# Swapping side chains in a minibinder against Protein UXT

The target was Protein UXT from Aphidomorpha.

Target sequence: MSSSSSQSQSGEQRVAKFETFINDVLKDSLKQISAALDVINDQISELEDVRNTVDTMSQLAGELPAGKPLKTRVNVGCDFFMQANADVRTFLVCVGLGCYVEYTRDETLAHVRVRTKLLKERADDLRDQGARVRAQITLALHCIQAEQGLL

Starting binder sequence: SKEEEEMIKRFMEIVKNRVLKEIEEEGEEMKKKGVKNADKIVKILSDAVEEGFKELLKYILSN

Computed backbone of the complex, before any changes:
């Protein structure tokens, strides 16, 4: 491999390799990370809505006239259901496989808090992965610029 | 060849050090503008660059 001929062809080959990596791997990785973050952020938003709904319905239940409870199910998001009755005190929570468990207000809020925390931890991990991919893109772009004499 | 890999590694290390220097310079500008967590921002960005460099180098040398 001659020095001058190899350097010229090697430089063009390295630029193409960096460009291929950016366009075919790194940008795709960012797209997948962004899509996963969007899903997780939507789920966190839905859980915050569930928390607010649970709080609102508990306040309204305390203001309702006394009467015999009539149990029905109202979907409040993220596989959470509320028994709508004169004294809204329990919630049906999906625990998987189509199985629901009756929780108190406090148990429901604790469950929401735990799921939200776990989702936020997963989101933070994805953001770290995204930062590393963005760093790789930046480095690859600088390598291309250096090969082309722009740095 | 081993010599080619060392040349590529040294080239990429020079680029990495330029990027790290730019991050440090941006951190100093943030301090001048009163950004209170400039050192933390610089560390986060610099760590991402170091980790990203390892992955990028691995890819370039393997293909």
């Amino acid at each position: 491999m001659s020095s001058s001929s190899s350097q010229s062809q090697s430089g063009e080959q390295r630029v193409a390799k960096f460009e291929t990596f950016i366009n075919d791997v790194l940008k795709d990785s960012l797209k997948q990370i962004s899509a996963a973050l969007d899903v997780i952020n939507d789920q966190i938003s839905e859980l915050e809505d569930v928390r607010n709904t649970v709080d609102t319905m508990s306040q309204l239940a305390g203001e309702l006239p006394a009467g015999k409870p009539l149990k029905t199910r109202v979907n409040v998001g993220c596989d959470f259901f509320m028994q709508a009755n004169a004294d809204v005190r329990t919630f049906l929570v999906c625990v998987g496989l189509g199985c629901y468990v009756e929780y108190t207000r406090d148990e429901t809020l604790a469950h929401v808090r735990v799921r939200t925390k776990l989702l936020k931890e997963r989101a933070d991990d994805l953001r770290d992965q995204g930062a590393r991919v963005r760093a790789q893109i930046t480095l690859a772009l600088h390598c291309i610029q250096a090969e082309q004499g722009l740095l | 060849s081993k010599e080619e890999e060392e040349m590529i590694k040294r080239f990429m290390e020079i680029v990495k050090n330029r990027v790290l220097k730019e991050i440090e310079e941006e951190g100093e500008e943030m301090k001048k503008k009163g950004v209170k967590n400039a050192d933390k921002i610089v560390k986060i960005l610099s760590d991402a660059v170091e980790e990203g460099f390892k992955e990028l180098l691995k890819y370039i040398l393997s293909n």

All structures and binding effects described here were predicted by computation, and none was measured.

## Trial 1

The starting binder was the first template, meaning the best design so far. It received p.Val19Asn in helix 1, where valine lay against target Leu139 and His142, and p.Ala48Tyr in helix 2, where alanine met target Ala131.

Relative to the template, the pair seemed to disfavor predicted complex formation. The variant could not be placed reliably on the target. Either a polar amide in a greasy contact or a bulky ring in alanine's space could have been responsible.

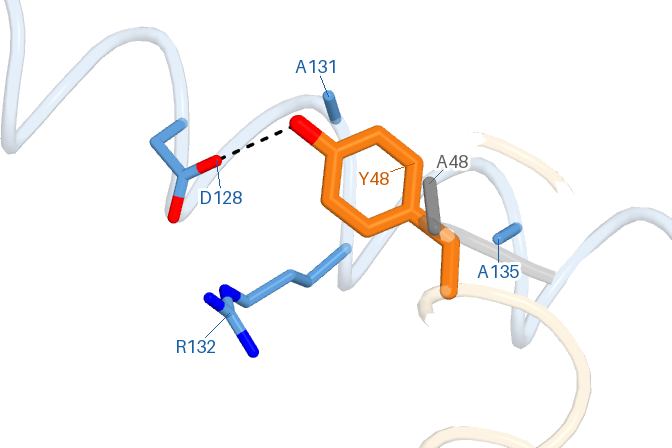
The binder's p.Ala48Tyr swap near target Asp128, Ala131, Arg132 and Ala135, with the old side chain gray, the new one orange and target residues blue. Here and below, any dashes link polar atoms that lie close in one sampled model; the text goes by what most predictions agree on, which may be fewer bonds.

## Trial 2

The swap p.Ile8Leu changed a helix 1 residue that only grazed target Arg14.

With this swap, the binder ended up binding worse in the prediction. Leu8 rested more fully against Arg14, but binder Lys16 lost target Leu139. These shifts did not clearly explain the decline, and the template stayed.

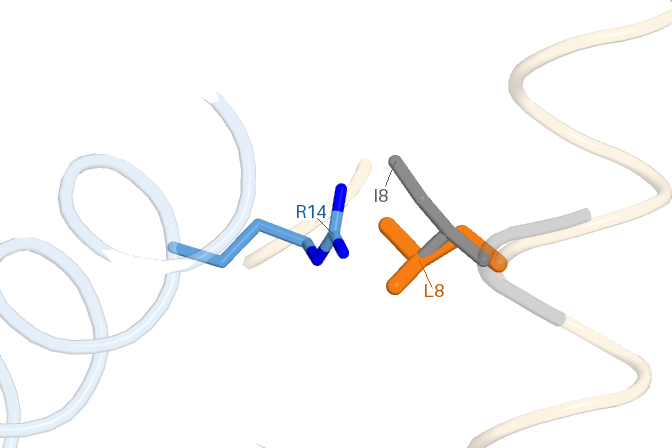
The p.Ile8Leu swap beside target Arg14.

## Trial 3

Near the end of helix 2, p.Ile60Val shortened a residue that leaned on target Lys17 and Phe18 and made a backbone hydrogen bond with Lys17.

Predicted engagement of the target intensified greatly, and this variant became the template. Val60 kept those contacts and added a backbone hydrogen bond with target Gln9. Binder Ile8, Ile44 and Leu45 gained packing on target Arg14, Arg132 and Ala131, respectively, while binder Phe11, Lys16 and Ala48 lost some. Valine is branched like isoleucine but one carbon smaller, which may have let the whole binder settle differently.

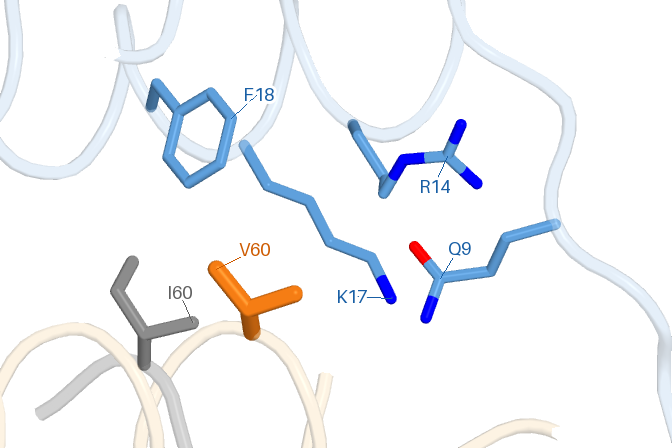
The p.Ile60Val swap with target Gln9, Arg14, Lys17 and Phe18.

## Trial 4

This trial combined p.Val15Pro in helix 1 with p.Ile44Leu in helix 2. Val15 had touched target His142 and Cys143, and Ile44 had touched target Arg132.

Relative to the template, the pair seemed to favor predicted complex formation, so both were carried forward. Pro15 kept valine's partners and reached target Ala146, while Leu44 added target Asp128 and a backbone hydrogen bond with Arg132. Binder Val19 shifted from target Leu139 to Thr138, and binder Lys16 regained Leu139. Proline usually strains a helix, but its compact ring may have suited this patch. Neither swap was tested alone, so the credit could not be divided.

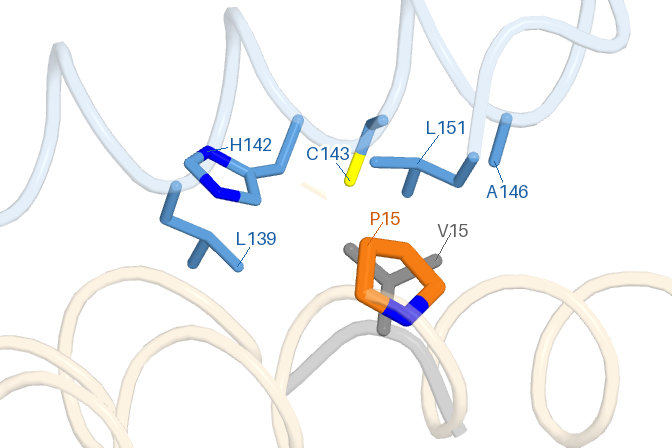
The p.Val15Pro swap with target Leu139, His142, Cys143, Ala146 and Leu151.

## Trial 5

Here p.Ile8Leu was paired with p.Tyr59Trp. Ile8 now sat against target Arg14, and Tyr59, late in helix 2, against target Lys17 and Phe21.

As for this pair, the modelled binder ended up binding about as well as before, and neither swap was kept. Leu8 only brushed Arg14. Trp59 retained tyrosine's partners, spread onto target Thr20 and Val25, and hydrogen-bonded to Thr20 and the Lys17 backbone. A gain at one site might have masked a loss at the other.

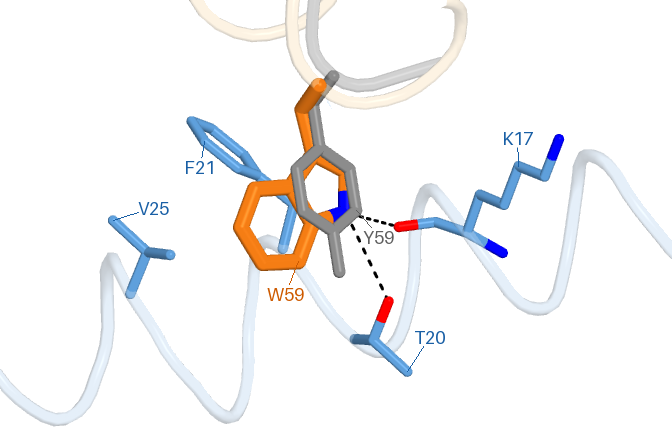
The p.Tyr59Trp swap with target Lys17, Thr20, Phe21 and Val25.

## Trial 6

Next, p.Tyr59Trp was made alone, replacing the ring that covered target Lys17 and Phe21.

Computed engagement persisted essentially unchanged, and Tyr59 stayed. Tryptophan made the same extra contacts and hydrogen bonds, so its larger footprint brought no evident benefit. Tyrosine probably already covered the useful surface, which also argued against a masked gain in trial 5.

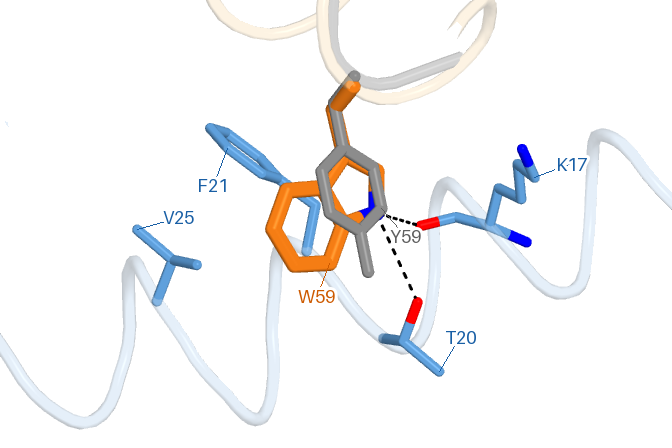
The p.Tyr59Trp swap beside target Lys17, Thr20, Phe21 and Val25.

## Trial 7

The swap p.Leu56Ala trimmed a helix 2 residue nestled against target Phe18, Phe21 and Ala140.

Relative to the template, it seemed to strongly disfavor predicted complex formation and was dropped. Ala56 reached only Phe21, and binder Leu44 lost its backbone hydrogen bond with target Arg132. Leucine appeared to fill a hydrophobic hollow between target helices that a methyl group left largely empty.

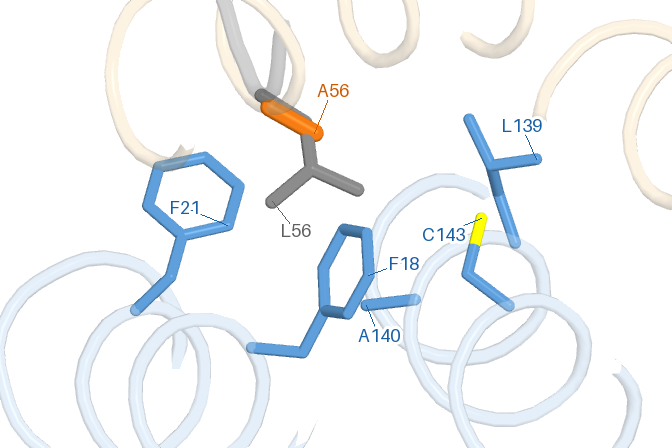
The p.Leu56Ala swap with target Phe18, Phe21, Leu139, Ala140 and Cys143.

## Trial 8

This trial joined p.Lys16Arg, at a helix 1 residue lying along target Leu139, to p.Tyr59Trp, at the ring on target Lys17 and Phe21.

With both swaps, the binder was predicted to bind about as well as before, leaving the template in place. Arg16 still touched Leu139, and Trp59 repeated its wider contacts. Lysine and arginine both have long hydrocarbon stems, and either could presumably serve against a leucine.

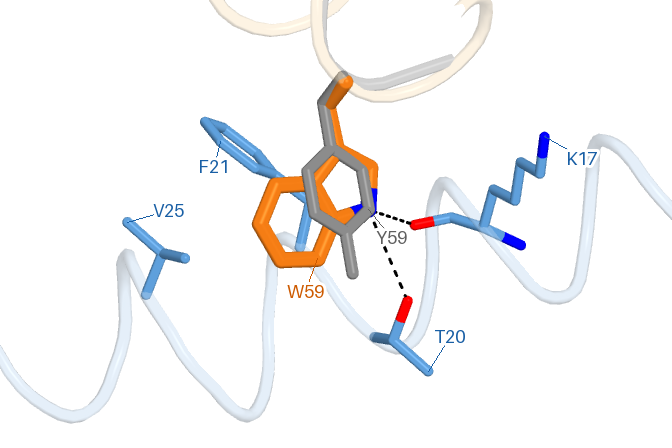
The p.Tyr59Trp swap near target Lys17, Thr20, Phe21 and Val25.

## Trial 9

In helix 1, p.Glu22Met replaced a glutamate that hydrogen-bonded to target His142.

Modelled engagement by this variant held steady, and Glu22 was retained. Methionine packed against the histidine instead. The hydrogen bond was apparently replaceable, perhaps because nonpolar contact made up for it.

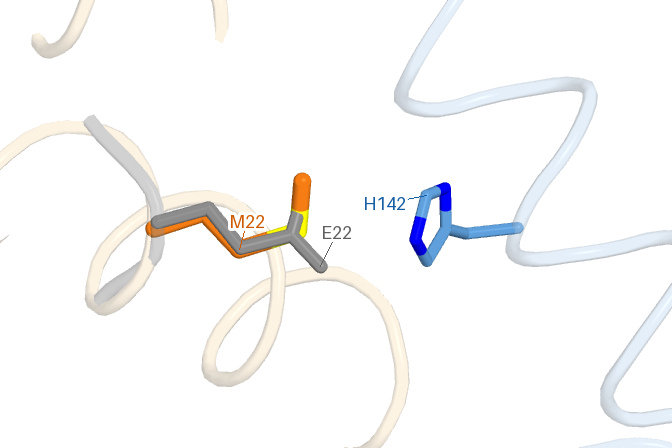
The p.Glu22Met swap beside target His142.

## Trial 10

The swaps were p.Lys40Arg, at a helix 2 residue with no lasting target contact, and p.Tyr59Trp, at the ring against target Lys17 and Phe21.

Relative to the template, they seemed to leave predicted complex formation unaffected and were not adopted. Arg40 formed a salt bridge with target Asp128 and Trp59 behaved as before, while binder Arg18 lost target Leu151. Exposed salt bridges compete with water, which may be why this one brought no net gain.

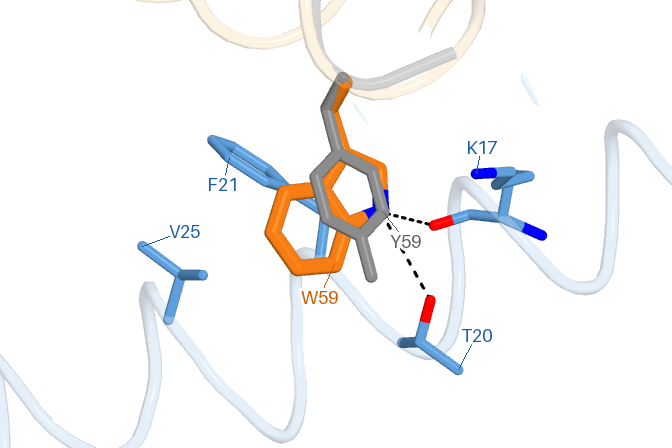
The p.Tyr59Trp swap with target Lys17, Thr20, Phe21 and Val25.

## Trial 11

Here p.Leu56Ala and p.Tyr59Trp were combined. Both original residues touched target Phe21, with Leu56 also meeting target Phe18 and Ala140, and Tyr59 meeting target Lys17.

As for this combination, the binder ended up binding far worse in the prediction, and it was discarded. No dependable pose emerged. Given the single swaps, losing leucine was the likely cause, and a larger ring nearby did not compensate.

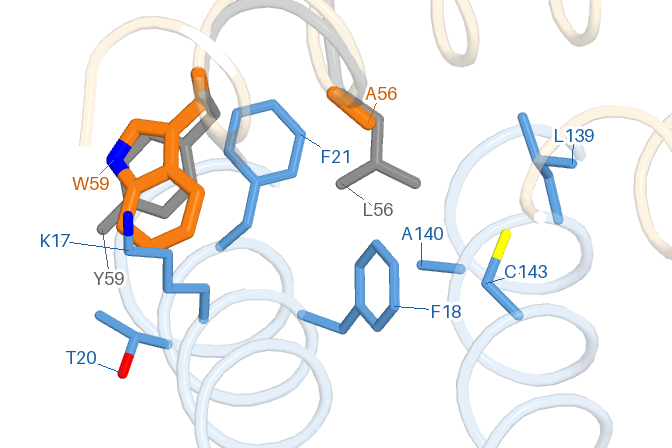
The p.Leu56Ala and p.Tyr59Trp variant laid onto the template's pose, with target Lys17, Phe18, Thr20, Phe21, Leu139, Ala140 and Cys143.

## Trial 12

The swap p.Glu55Met altered a helix 2 residue that just skimmed target Phe21.

Predicted engagement stayed about level, so the template stood. Met55 made only glancing contact with Phe21 and target Gln136, although binder Leu56 picked up target Leu139. The position probably lay too far out on the rim to bury much hydrophobic surface.

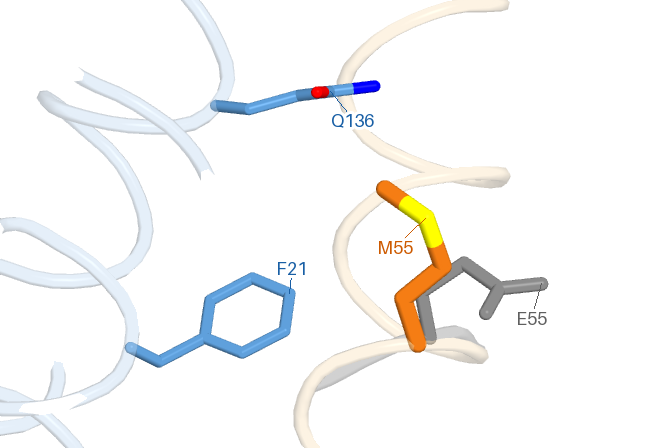
The p.Glu55Met swap near target Phe21 and Gln136.

## Trial 13

This trial paired p.Met7Glu in helix 1 with p.Ile41Met in helix 2. Neither original residue touched the target consistently.

Relative to the template, the pair seemed to make little difference to computed complex formation and was not kept. Glu7 remained out of contact and Met41 just reached target Asp128, so both were probably too peripheral to matter much.

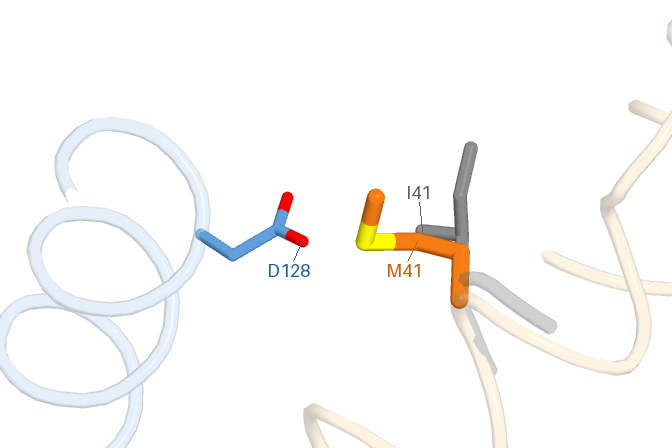
The p.Ile41Met swap near target Asp128.

## Trial 14

The swap p.Leu44Arg put a positive charge where leucine had packed against target Asp128 and Arg132, with a backbone hydrogen bond to the latter.

With arginine there, the binder was predicted to bind far worse, and Leu44 stayed. Arg44 formed a salt bridge with Asp128 but gave up Arg132. In helix 1, binder Pro15 lost target Ala146, Val19 lost target Thr138, and Glu22 lost its hydrogen bond to target His142. Repulsion from Arg132, together with the loss of leucine's packing, may have shifted the whole binder.

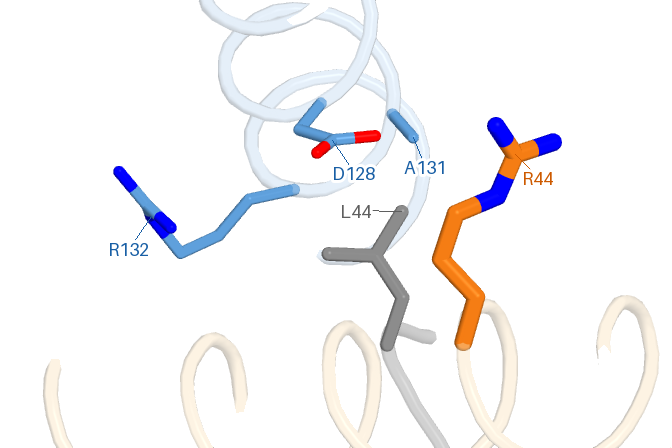
The p.Leu44Arg swap with target Asp128, Ala131 and Arg132.

## Trial 15

The swap p.Ile8Leu was tried alone on the current template, where isoleucine rested on target Arg14.

Modelled engagement persisted much as before, and Ile8 was kept. Leu8 made only light contact with Arg14. Binder Val60 gained packing on target Lys17, but the backbone hydrogen bonds from Val60 to target Gln9 and from binder Ser62 to Lys17 disappeared. Since this swap had hurt in trial 2, its effect apparently depended on the surrounding design.

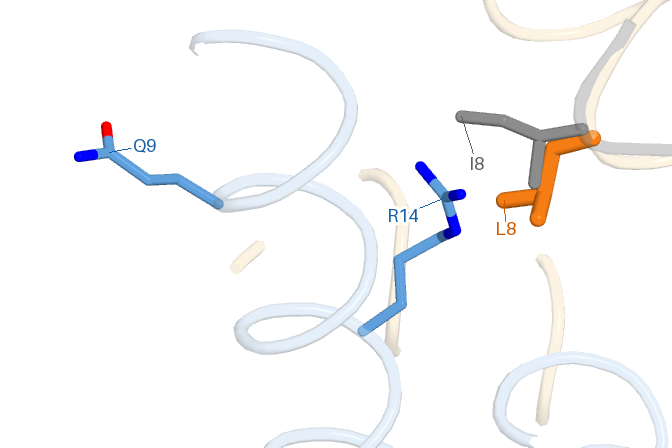
The p.Ile8Leu swap with target Gln9 and Arg14.

## Trial 16

Here p.Lys16Arg, at the contact with target Leu139, came with p.Ser62Thr in the binder's tail, where serine had a backbone hydrogen bond with target Lys17.

Relative to the template, predicted complex formation seemed unaffected, and neither swap was adopted. Arg16 kept Leu139. Thr62 made no stable contact, but binder Asn63 took up a backbone hydrogen bond with Lys17, suggesting that the tail could satisfy that residue in more than one way.

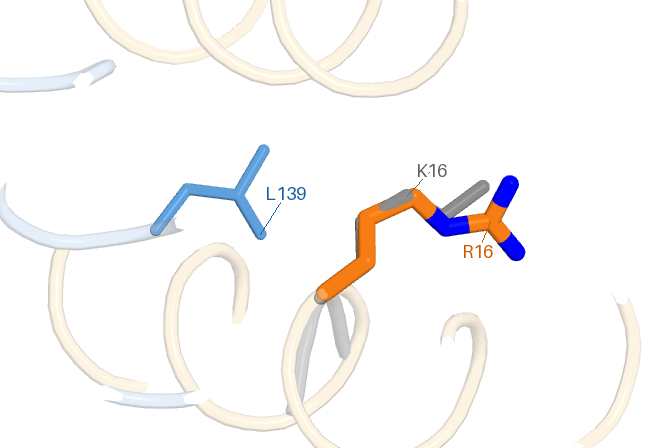
The p.Lys16Arg swap beside target Leu139.

## Trial 17

The swap p.Glu24Ala removed a charge from a helix 1 position without persistent target contact.

As for this variant, it was expected to bind about as well as before, and the template stayed. Ala24 also remained clear of the target, consistent with a position outside the interface.

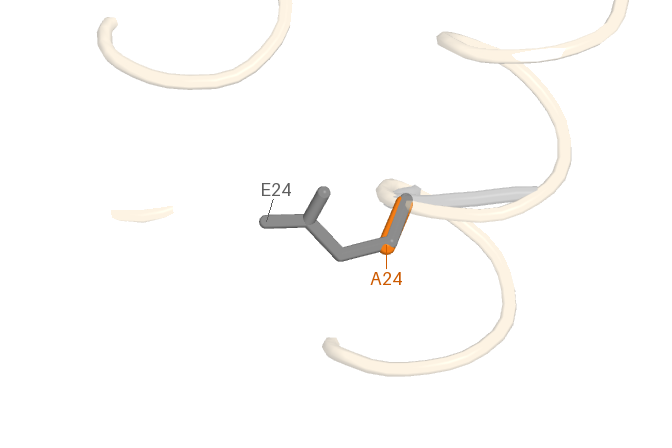
The p.Glu24Ala swap, with no target residue close enough to be drawn.

## Trial 18

Both swaps fell in helix 2: p.Leu44Lys, at the contact with target Asp128 and Arg132, and p.Leu56Ala, at the contact with target Phe18, Phe21 and Ala140.

Predicted engagement waned sharply, and the variant was set aside without a trustworthy pose. Shortening Leu56 had been very costly alone, so lysine's share was unknown, though it carried the same charge as the poorly tolerated Arg44.

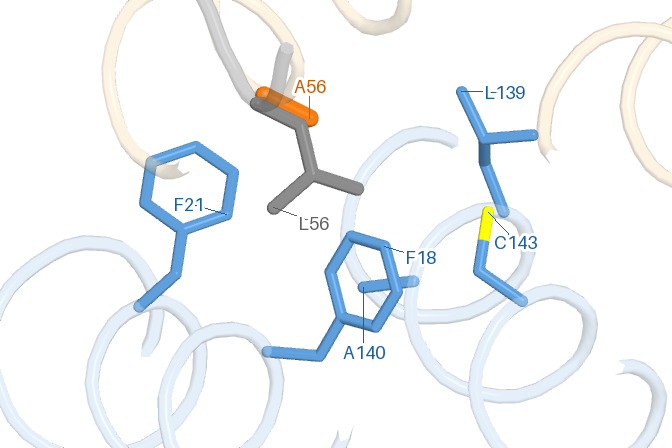
The p.Leu56Ala swap near target Phe18, Phe21, Leu139, Ala140 and Cys143.

## Trial 19

This trial combined p.Pro15Ala, where proline sat against target His142, Cys143 and Ala146, with p.Asp47Tyr, at a helix 2 residue that grazed target Arg132.

Relative to the template, the pair seemed to strongly disfavor predicted complex formation and was not kept. The variant had no reliable placement. Alanine may have underfilled proline's site, or tyrosine may have crowded Arg132, but the effects could not be separated.

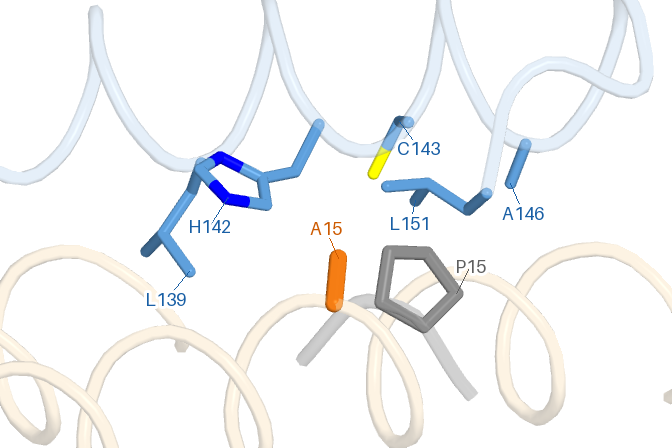
The p.Pro15Ala swap with target Leu139, His142, Cys143, Ala146 and Leu151.

## The best design and what the target wanted

The best design came from trial 4 and carried p.Val15Pro, p.Ile44Leu and p.Ile60Val. It was predicted to bind far better than the start, with a confidently modelled interface.

Final binder sequence: SKEEEEMIKRFMEIPKNRVLKEIEEEGEEMKKKGVKNADKIVKLLSDAVEEGFKELLKYVLSN

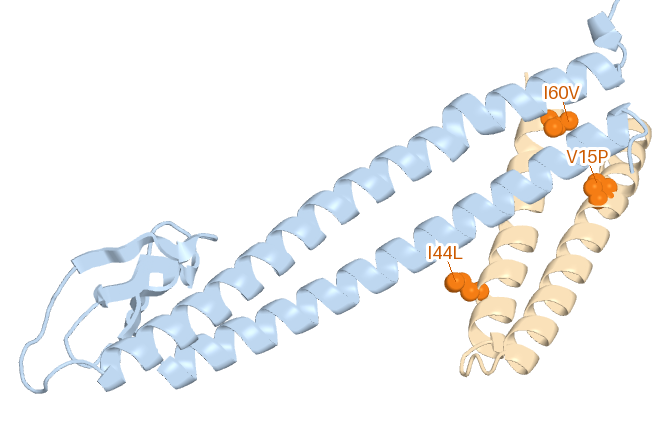
The whole final complex, with the target pale blue, the binder pale orange and side chains that differ from the start as orange spheres.

The predictions favored well-fitted nonpolar side chains along helix 2. Binder position 56 wanted leucine's bulk against target Phe18, Phe21 and Ala140, while position 60, beside Phe18, did much better with valine than isoleucine. Tyrosine and tryptophan served equally at 59, over target Lys17 and Phe21. At 44, leucine was preferred to arginine against target Asp128 and Arg132.

On helix 1, the favored design placed compact Pro15 against target His142, Cys143 and Ala146, flanked by binder Phe11, Met12 and Val19, although proline's own contribution was never isolated. Binder positions 16, 22, 24 and 55 tolerated the swaps tried.

The predictions argued against shrinking Leu56 to alanine or putting arginine at 44. They also disfavored Asn19 with Tyr48, and Ala15 with Tyr47, as pairs. An added salt bridge or a larger ring did not by itself improve predicted binding, so the safer course was to preserve the nonpolar fit.